Editing a minibinder against a methyl-accepting transducer protein

The target was a methyl-accepting transducer domain-containing protein from Bacillales.

Target sequence: MEAFFGVSFRGLAAPIIENGQVIGAIAIQIQEQNEKALQEISDQIFESINQANERITSIHTGSEGLAAYSSSLLQQSTEASEAMKNTDEVIHIIKKIASQTNILGLNASIEAARAGEHGRGFNIVAKEIRKLSNDTLESTEKISSTLKMMQTSIHEIQSMVENVVTVDREQASATEDISSFIN

Starting binder sequence: RIRRIIRRIRRAIRRIRRQLKKILAGLKHILHRINVALKSDKVTPKQRKILKKMKKIVKKLIKLTKKILKILK

The two are predicted to dock like this:
């Protein structure tokens, strides 16, 4: 048996074992441990690649959801901005009419004074319409100020959404590069 | 952060709507007063002409106020 294993394994680097020494058996055992170590490393690399692919898929799914959310938020912000613009236009018309109504109230007050005691109901209307004009002007100024603050807030939202879209594009590009490298 | 900005906008819309409802209530009150005065025989022809002009303006303000309330719904 020495010549059988010694000669066959000496062709694989095993010497004939003089007096039945274990030199041939040692060479075989070293080769098996190297193959096992390489297989374990290969298995670990394969598992790492599979985990990377799973993470890439999760990132891609999240990017799609973020893009849809960002698009919806940008649309809602644009609609809100248009509504604020339309409201501001109508407020300016109301301010104009309120100013003209104040003048009409003054003229009505003059007519009431000229008529003396005639038309006491008319005197009441003249006083009340002037008060209403002033109250309307005051309220429309408060509304205009609030609209300006809302427009600023809408611009902040639009800026934030634009930043999110930029980051999402960068993430999607990086995910595509990693996927191409792996596959 | 975006939620805080949206809440701020909602509060501002509610504030604007309250102001508009106050204006609308005042306009409806004045319109009633004008209609009562127009039915009276004690109003002079010159005063009647002024009241008719006031009525037209108040109706226009009511329409515009309602238009904004619809926009901010």
């Amino acid at each position: 048996m020495e010549a059988f294993f010694g000669v066959s394994f000496r062709g694989l680097a095993a010497p004939i074992i003089e007096n039945g020494q274990v030199i041939g058996a040692i060479a075989i055992q070293i080769q098996e441990q190297n193959e096992k170590a390489l297989q374990e490393i290969s298995d670990q690399i394969f598992e790492s690649i599979n985990q990377a692919n799973e993470r890439i898929t999760s990132i891609h799914t999240g990017s799609e959801g973020l893009a849809a959310y960002s698009s919806s938020l940008l649309q809602q912000s644009t609609e809100a901005s248009e509504a604020m613009k339309n409201t501001d236009e109508v407020i300016h018309i109301i301010k104009k009419i309120a100013s003209q109504t104040n003048i009409l109230g003054l003229n009505a007050s003059i007519e009431a004074a000229r008529a003396g005691e005639h038309g006491r109901g008319f005197n009441i209307v003249a006083k009340e319409i002037r008060k209403l004009s002033n109250d309307t002007l005051e309220s429309t100024e408060k509304i205009s100020s609030t609209l300006k603050m809302m427009q600023t807030s809408i611009h902040e939202i639009q800026s934030m959404v634009e930043n999110v879209v930029t980051v999402d594009r960068e993430q999607a590009s990086a995910t595509e590069d990693i996927s191409s490298f792996i596959n | 952060r975006i939620r805080r900005i949206i809440r701020r906008i909602r509060r501002a819309i509610r504030r604007i709507r309250r102001q508009l409802k106050k204006i609308l209530a005042g306009l409806k009150h004045i319109l009633h007063r004008i209609n009562v005065a127009l039915k009276s025989d004690k109003v002079t022809p010159k005063q009647r002409k002024i009241l008719k002009k006031m009525k037209k303006i108040v109706k226009k303000l009511i329409k515009l106020t309602k238009k904004i309330l619809k926009i901010l719904k």

All structures and outcomes described here were predicted by computer, and none was measured in an experiment.

The first round made the edit K53A in the binder's second helix, where the lysine lay against target L104. Predicted affinity was higher, and this variant became the working design. The alanine only grazed L104, so the benefit may have come from removing a long, charged side chain from beside a hydrophobic one.

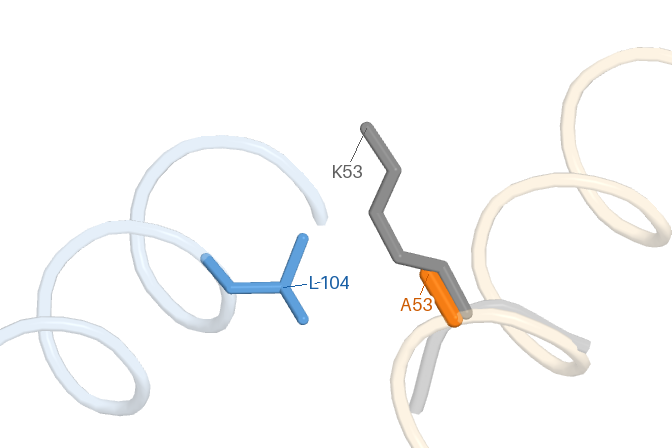
K53A beside target L104, with the old side chain in gray, the new one in orange and target residues in blue. Here and below, any dashes link polar atoms that lie close in one sampled model; the discussion ignores those that don't recur across predictions.

Round 2 tried I16A in the first helix, where the isoleucine packed against target I143, T146 and L147. The edit was predicted to impair binding and was dropped. Alanine kept only a faint contact with I143, and was probably too short to cover this largely hydrophobic patch.

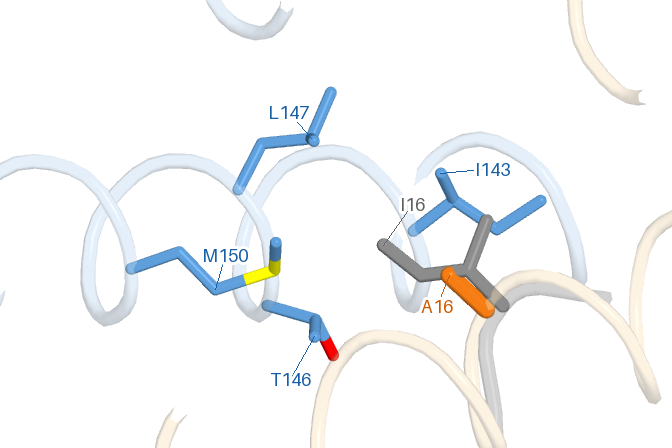
I16A with target I143, T146, L147 and M150.

In round 3, L64W replaced a second-helix leucine that rested on target V90 and I94. Predicted affinity was lower, so the leucine stayed. Tryptophan kept those contacts and added target I93, while elsewhere binder Q19 lost its hydrogen bond to target S139. The bulky ring may have shifted how the binder sat, a reminder that touching more residues need not mean fitting better.

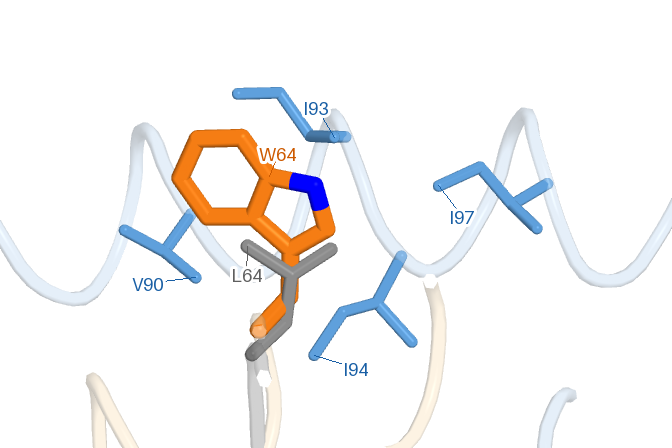
L64W with target V90, I93, I94 and I97.

Round 4 combined L20F, A53N and K60S. In the first helix, L20 had contacted target I143; in the second, A53 had grazed target L104 and K60 had lain against target I97. The set was predicted to be very harmful and was discarded. F20 reached target I91 as well as I143, N53 still only grazed L104, and S60 had no lasting contact. Binder K67 gained target V90, but binder I16, I23 and I68 lost target L147, S139 and I91, respectively. Packing seems to have been disturbed along both helices, though no single edit could be blamed.

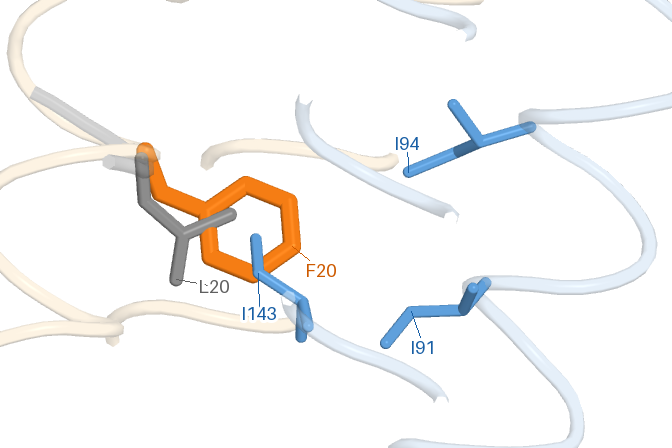
L20F with target I91, I94 and I143.

Round 5 made Q47I near the start of the second helix, where the glutamine packed against target E111 and F122. Predicted affinity was far lower, and the working design kept Q47. The variant could not be placed reliably on the target, leaving no contacts to explain the result. One possibility is that isoleucine, which branches right next to the backbone, had an awkward shape for this site.

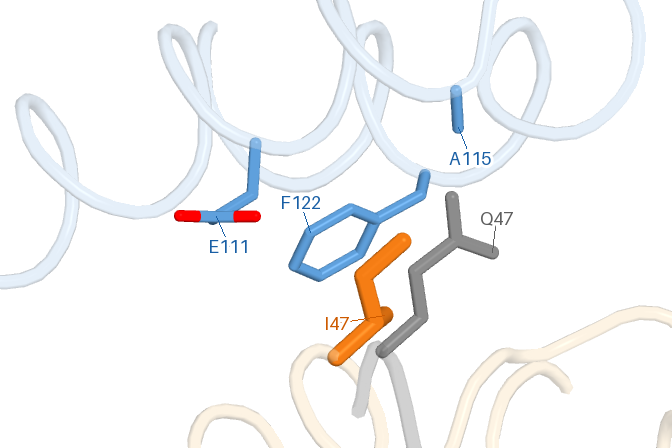
Q47I with target E111, A115 and F122.

Round 6 changed the first helix with I5L, R33H and I34R. I5 had touched target S153, I157 and M160. R33 had lain against target I124 and E128, forming a salt bridge with the latter, and I34 had contacted target V125. Together the edits were predicted to impair binding severely, and none was kept. The modelled complex was too uncertain to inspect. Giving up a salt bridge and bringing a charge up to a valine were both plausible costs, but their effects could not be separated.

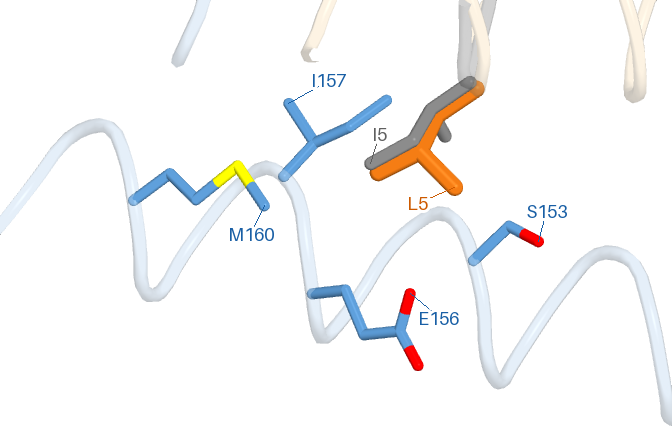
I5L with target S153, E156, I157 and M160.

In round 7, L27H replaced a first-helix leucine that contacted target L132. The edit was predicted to improve binding and entered the working design. Histidine stayed against L132 and formed a hydrogen bond to target T136. Its ring probably suited a spot where hydrophobic and polar side chains meet, since it offers both a flat face for packing and nitrogens for hydrogen bonding.

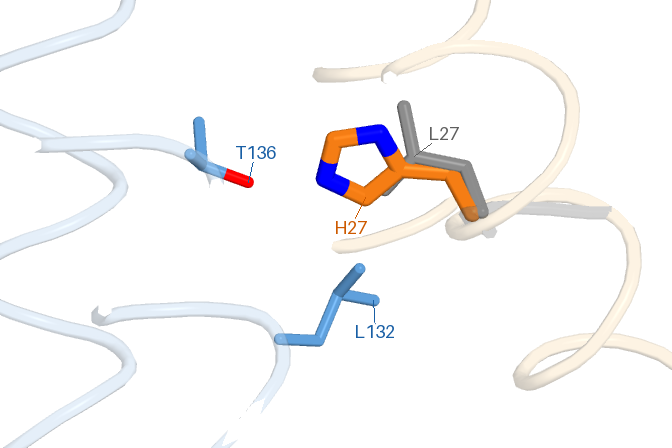
L27H with target L132 and T136.

Round 8 tried L51D in the second helix, where the leucine sat against target F122 and V125. Predicted affinity was much lower, and the edit was rejected. Aspartate retained only F122. In addition, binder R33 no longer packed against target I124 and E128, nor binder Q47 against target E111. Burying a carboxylate on a hydrophobic surface is costly, and it likely loosened this whole end of the interface.

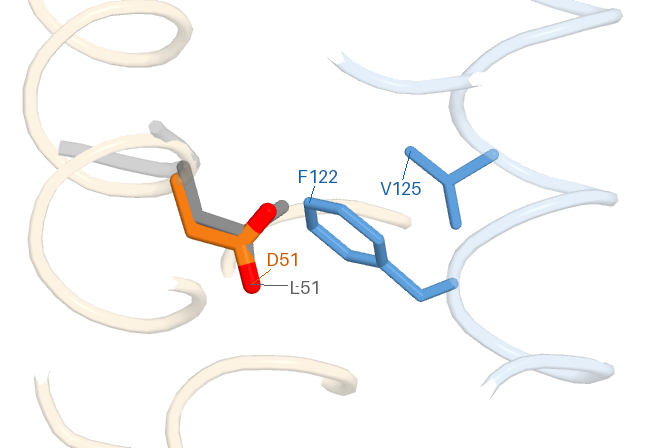
L51D with target F122 and V125.

Round 9 returned to the leucine lying on target V90 and I94, with L64M. This was predicted to be harmful, so L64 remained. Like tryptophan, methionine touched target V90, I93 and I94, and this time binder R33 lost contact with target I124. The local contacts did not explain the decline, but the two replacements together suggested that leucine's compact shape fitted better than a longer or bulkier one.

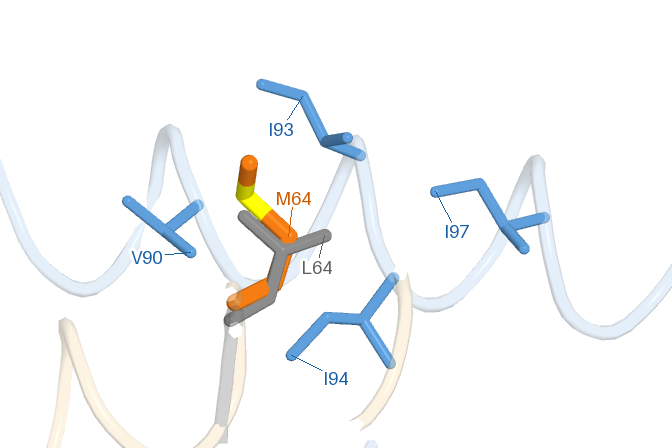
L64M with target V90, I93, I94 and I97.

In round 10, I5P altered a residue near the binder's N terminus that contacted target S153, I157 and M160. Predicted affinity was higher, and the proline was carried forward. It kept I157 and M160 and exchanged S153 for target E156. Proline usually disrupts the middle of a helix but is often tolerated in the first turn, where its missing backbone NH matters little. Here it may have stiffened the start of the helix while still presenting a nonpolar surface.

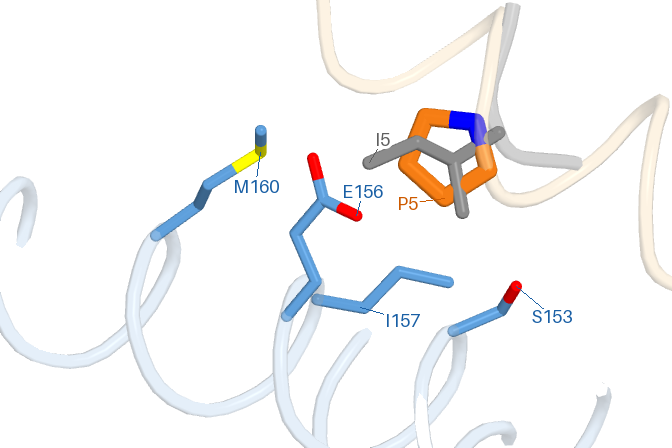
I5P with target S153, E156, I157 and M160.

Round 11 combined A12G and R15E in the first helix with M54V in the second. A12 had rested on target M150, R15 had just brushed target T146, and M54 had packed against target L104 and I129. The combination was predicted to be helpful, and all three edits joined the working design. G12 lightly touched target T146, M149 and M150, E15 still brushed T146, and V54 kept the methionine's partners. Binder P5 gained packing with target S153, and binder Q19 with target S139 and K142. Meanwhile binder H27 lost its hydrogen bond to target T136, and binder I30 and L51 lost target V125. Smaller side chains may have let the helices settle differently, but the credit could not be assigned to any one edit.

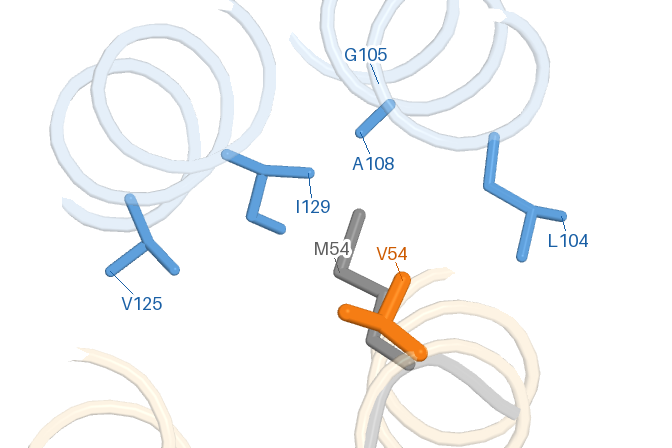
M54V with target L104, G105, A108, V125 and I129.

Round 12 made L51F, at a leucine that now packed only against target F122. Predicted affinity was about the same, and the leucine was retained. Phenylalanine spanned target F122, V125 and I129, and binder I50 and I57 gained target N107 and I97, respectively. However, binder Q47 lost its packing with target E111 and its hydrogen bond to the backbone of target H118, so gains and losses may have cancelled. Set beside L51D, the result suggested that hydrophobic character mattered more here than exact size.

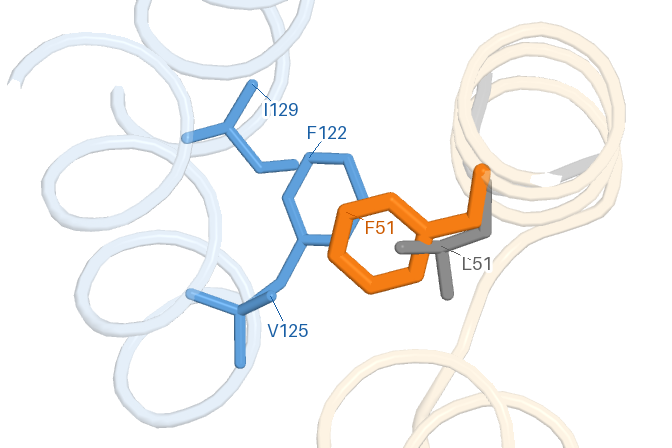
L51F with target F122, V125 and I129.

In round 13, R8E reversed the charge of a first-helix arginine that made a hydrogen bond to target S153 and a salt bridge with target E156. The edit was predicted to be harmless but brought no gain, and it was not adopted. Glutamate kept the hydrogen bond while placing its negative charge near E156. The salt bridge apparently contributed little, perhaps because water screened the charges.

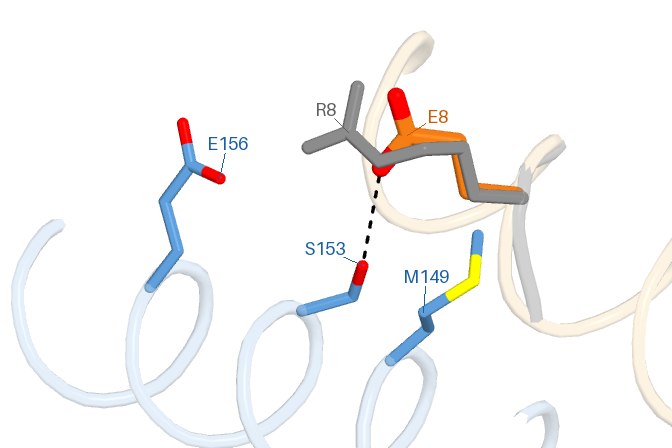
R8E with target M149, S153 and E156.

Round 14 combined H29R, V43I and I57N. H29 in the first helix had grazed target E128, V43 in the loop had made no stable target contact, and I57 in the second helix had lain against target L104. Predicted affinity hardly moved, and the working design stood. Neither R29 nor I43 engaged the target steadily, while N57 contacted target I97 and hydrogen-bonded to target T101. Binder I50 traded target F122 for N107, and binder Q47 lost its packing with target E111 and its bond to the H118 backbone. These losses may have offset the new contacts.

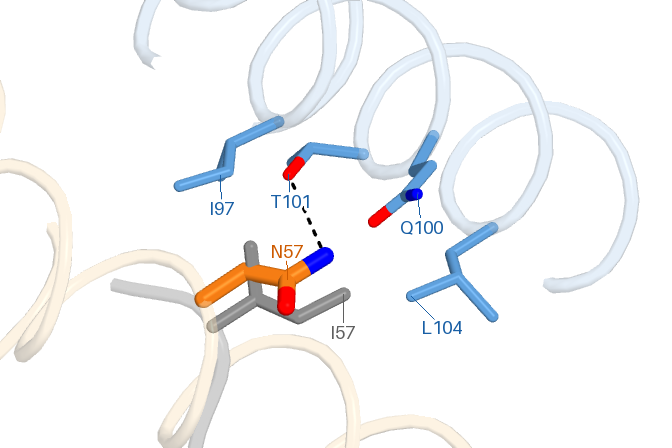
I57N with target I97, Q100, T101 and L104.

Round 15 tested I57N alone, again replacing the isoleucine that lay against target L104. It too was predicted to be neutral and was left out. The contacts with target I97 and T101 reappeared, as did the changes at binder Q47 and I50. Asparagine was therefore enough to produce that rearrangement, and H29R and V43I had probably done little.

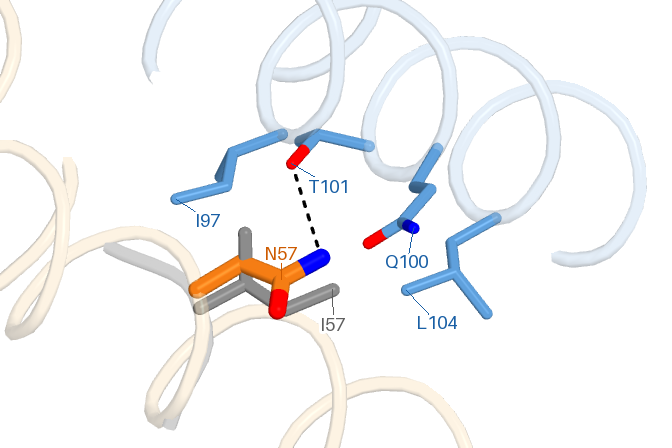
I57N near target I97, Q100, T101 and L104.

In round 16, Q19I replaced a first-helix glutamine that packed against target S139, K142 and I143 and hydrogen-bonded to S139. Binding was predicted to be essentially unchanged, so Q19 stayed. Isoleucine touched S139 and I143 but could not make the bond. Binder I6 gained target I157, binder K67 gained target V90, and binder H27 recovered its hydrogen bond to target T136. Against this, binder I23 and H27 stopped packing with T136, and binder Q47 lost its bond to target H118. One set of contacts seems to have replaced another of similar worth.

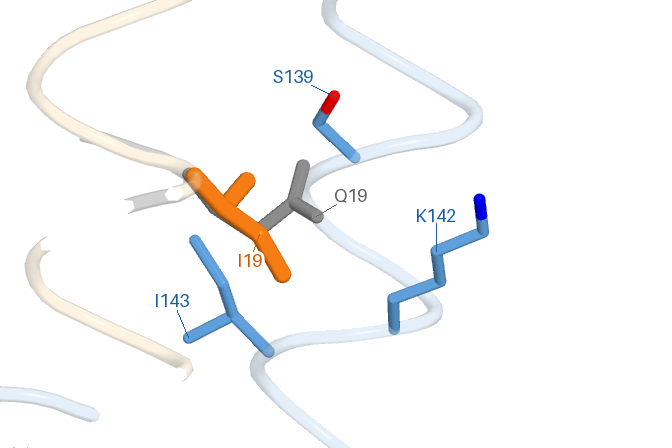
Q19I with target S139, K142 and I143.

Round 17 made Q47L, where the glutamine contacted target E111 and F122 and hydrogen-bonded to the backbone of target H118. Predicted affinity was similar, and the edit was not kept. Leucine lay against target A108, E111 and F122. Binder A37 and S40 gained contact with F122 as binder I50 and L51 lost it, while binder I34 gained target I129 and binder I57 lost target L104. A polar side chain thus appeared dispensable at position 47. The contrast with Q47I pointed to shape, since leucine branches farther from the backbone and suits helices better, although the working design had also changed between those rounds.

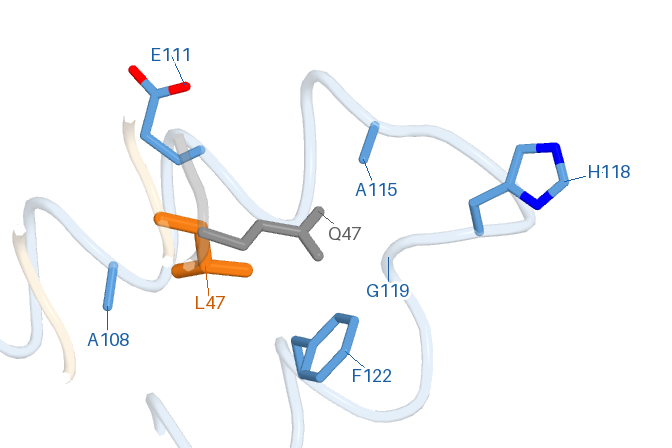
Q47L with target A108, E111, A115, H118, G119 and F122.

The best design overall was the working design from round 11, carrying I5P, A12G, R15E, L27H, K53A and M54V. Its predicted affinity was far higher than that of the starting binder, and its interface was modelled with confidence.

Final binder sequence: RIRRPIRRIRRGIREIRRQLKKILAGHKHILHRINVALKSDKVTPKQRKILKAVKKIVKKLIKLTKKILKILK

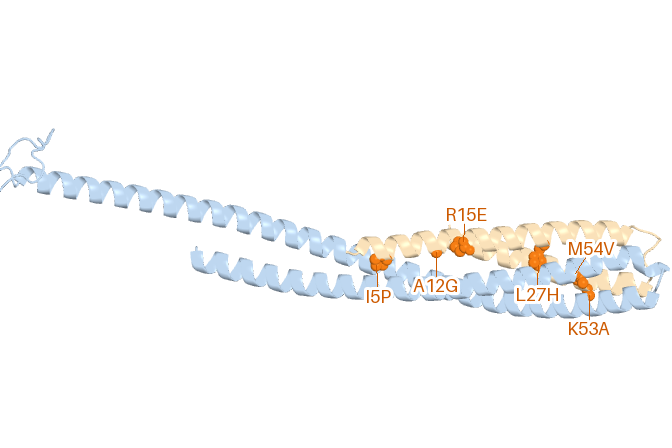
The whole final complex, with the target in pale blue, the binder in pale orange and the side chains that differ from the start as orange spheres.

For this target, the predictions favored two helices laying hydrophobic side chains along an extended helical surface. In the first, binder I2, P5, I9, I13, I16, L20, I23 and I30 followed the target from M160 through M150 and I143 to I129, and position 16 preferred isoleucine to the smaller alanine. In the second, binder I50 and L51 covered target F122, V54 and I57 met target L104, and L61, L64 and I68 lay along the target patch from V90 to I97. Position 51 accepted leucine or phenylalanine, whereas position 64 preferred leucine to methionine or tryptophan.

Single edits supported proline at binder position 5, histidine at 27 beside target L132 and T136, and a small alanine at 53. The polar interactions of binder R8, Q19 and Q47 could each be altered with little predicted cost, while the salt bridges from binder R33 to target E128 and from binder K46 to target E111 were never tested alone. The predictions argued against trimming I16 to alanine, putting a negative charge at position 51, lengthening L64 or placing isoleucine at 47, and against the combinations of L20F, A53N and K60S and of I5L, R33H and I34R.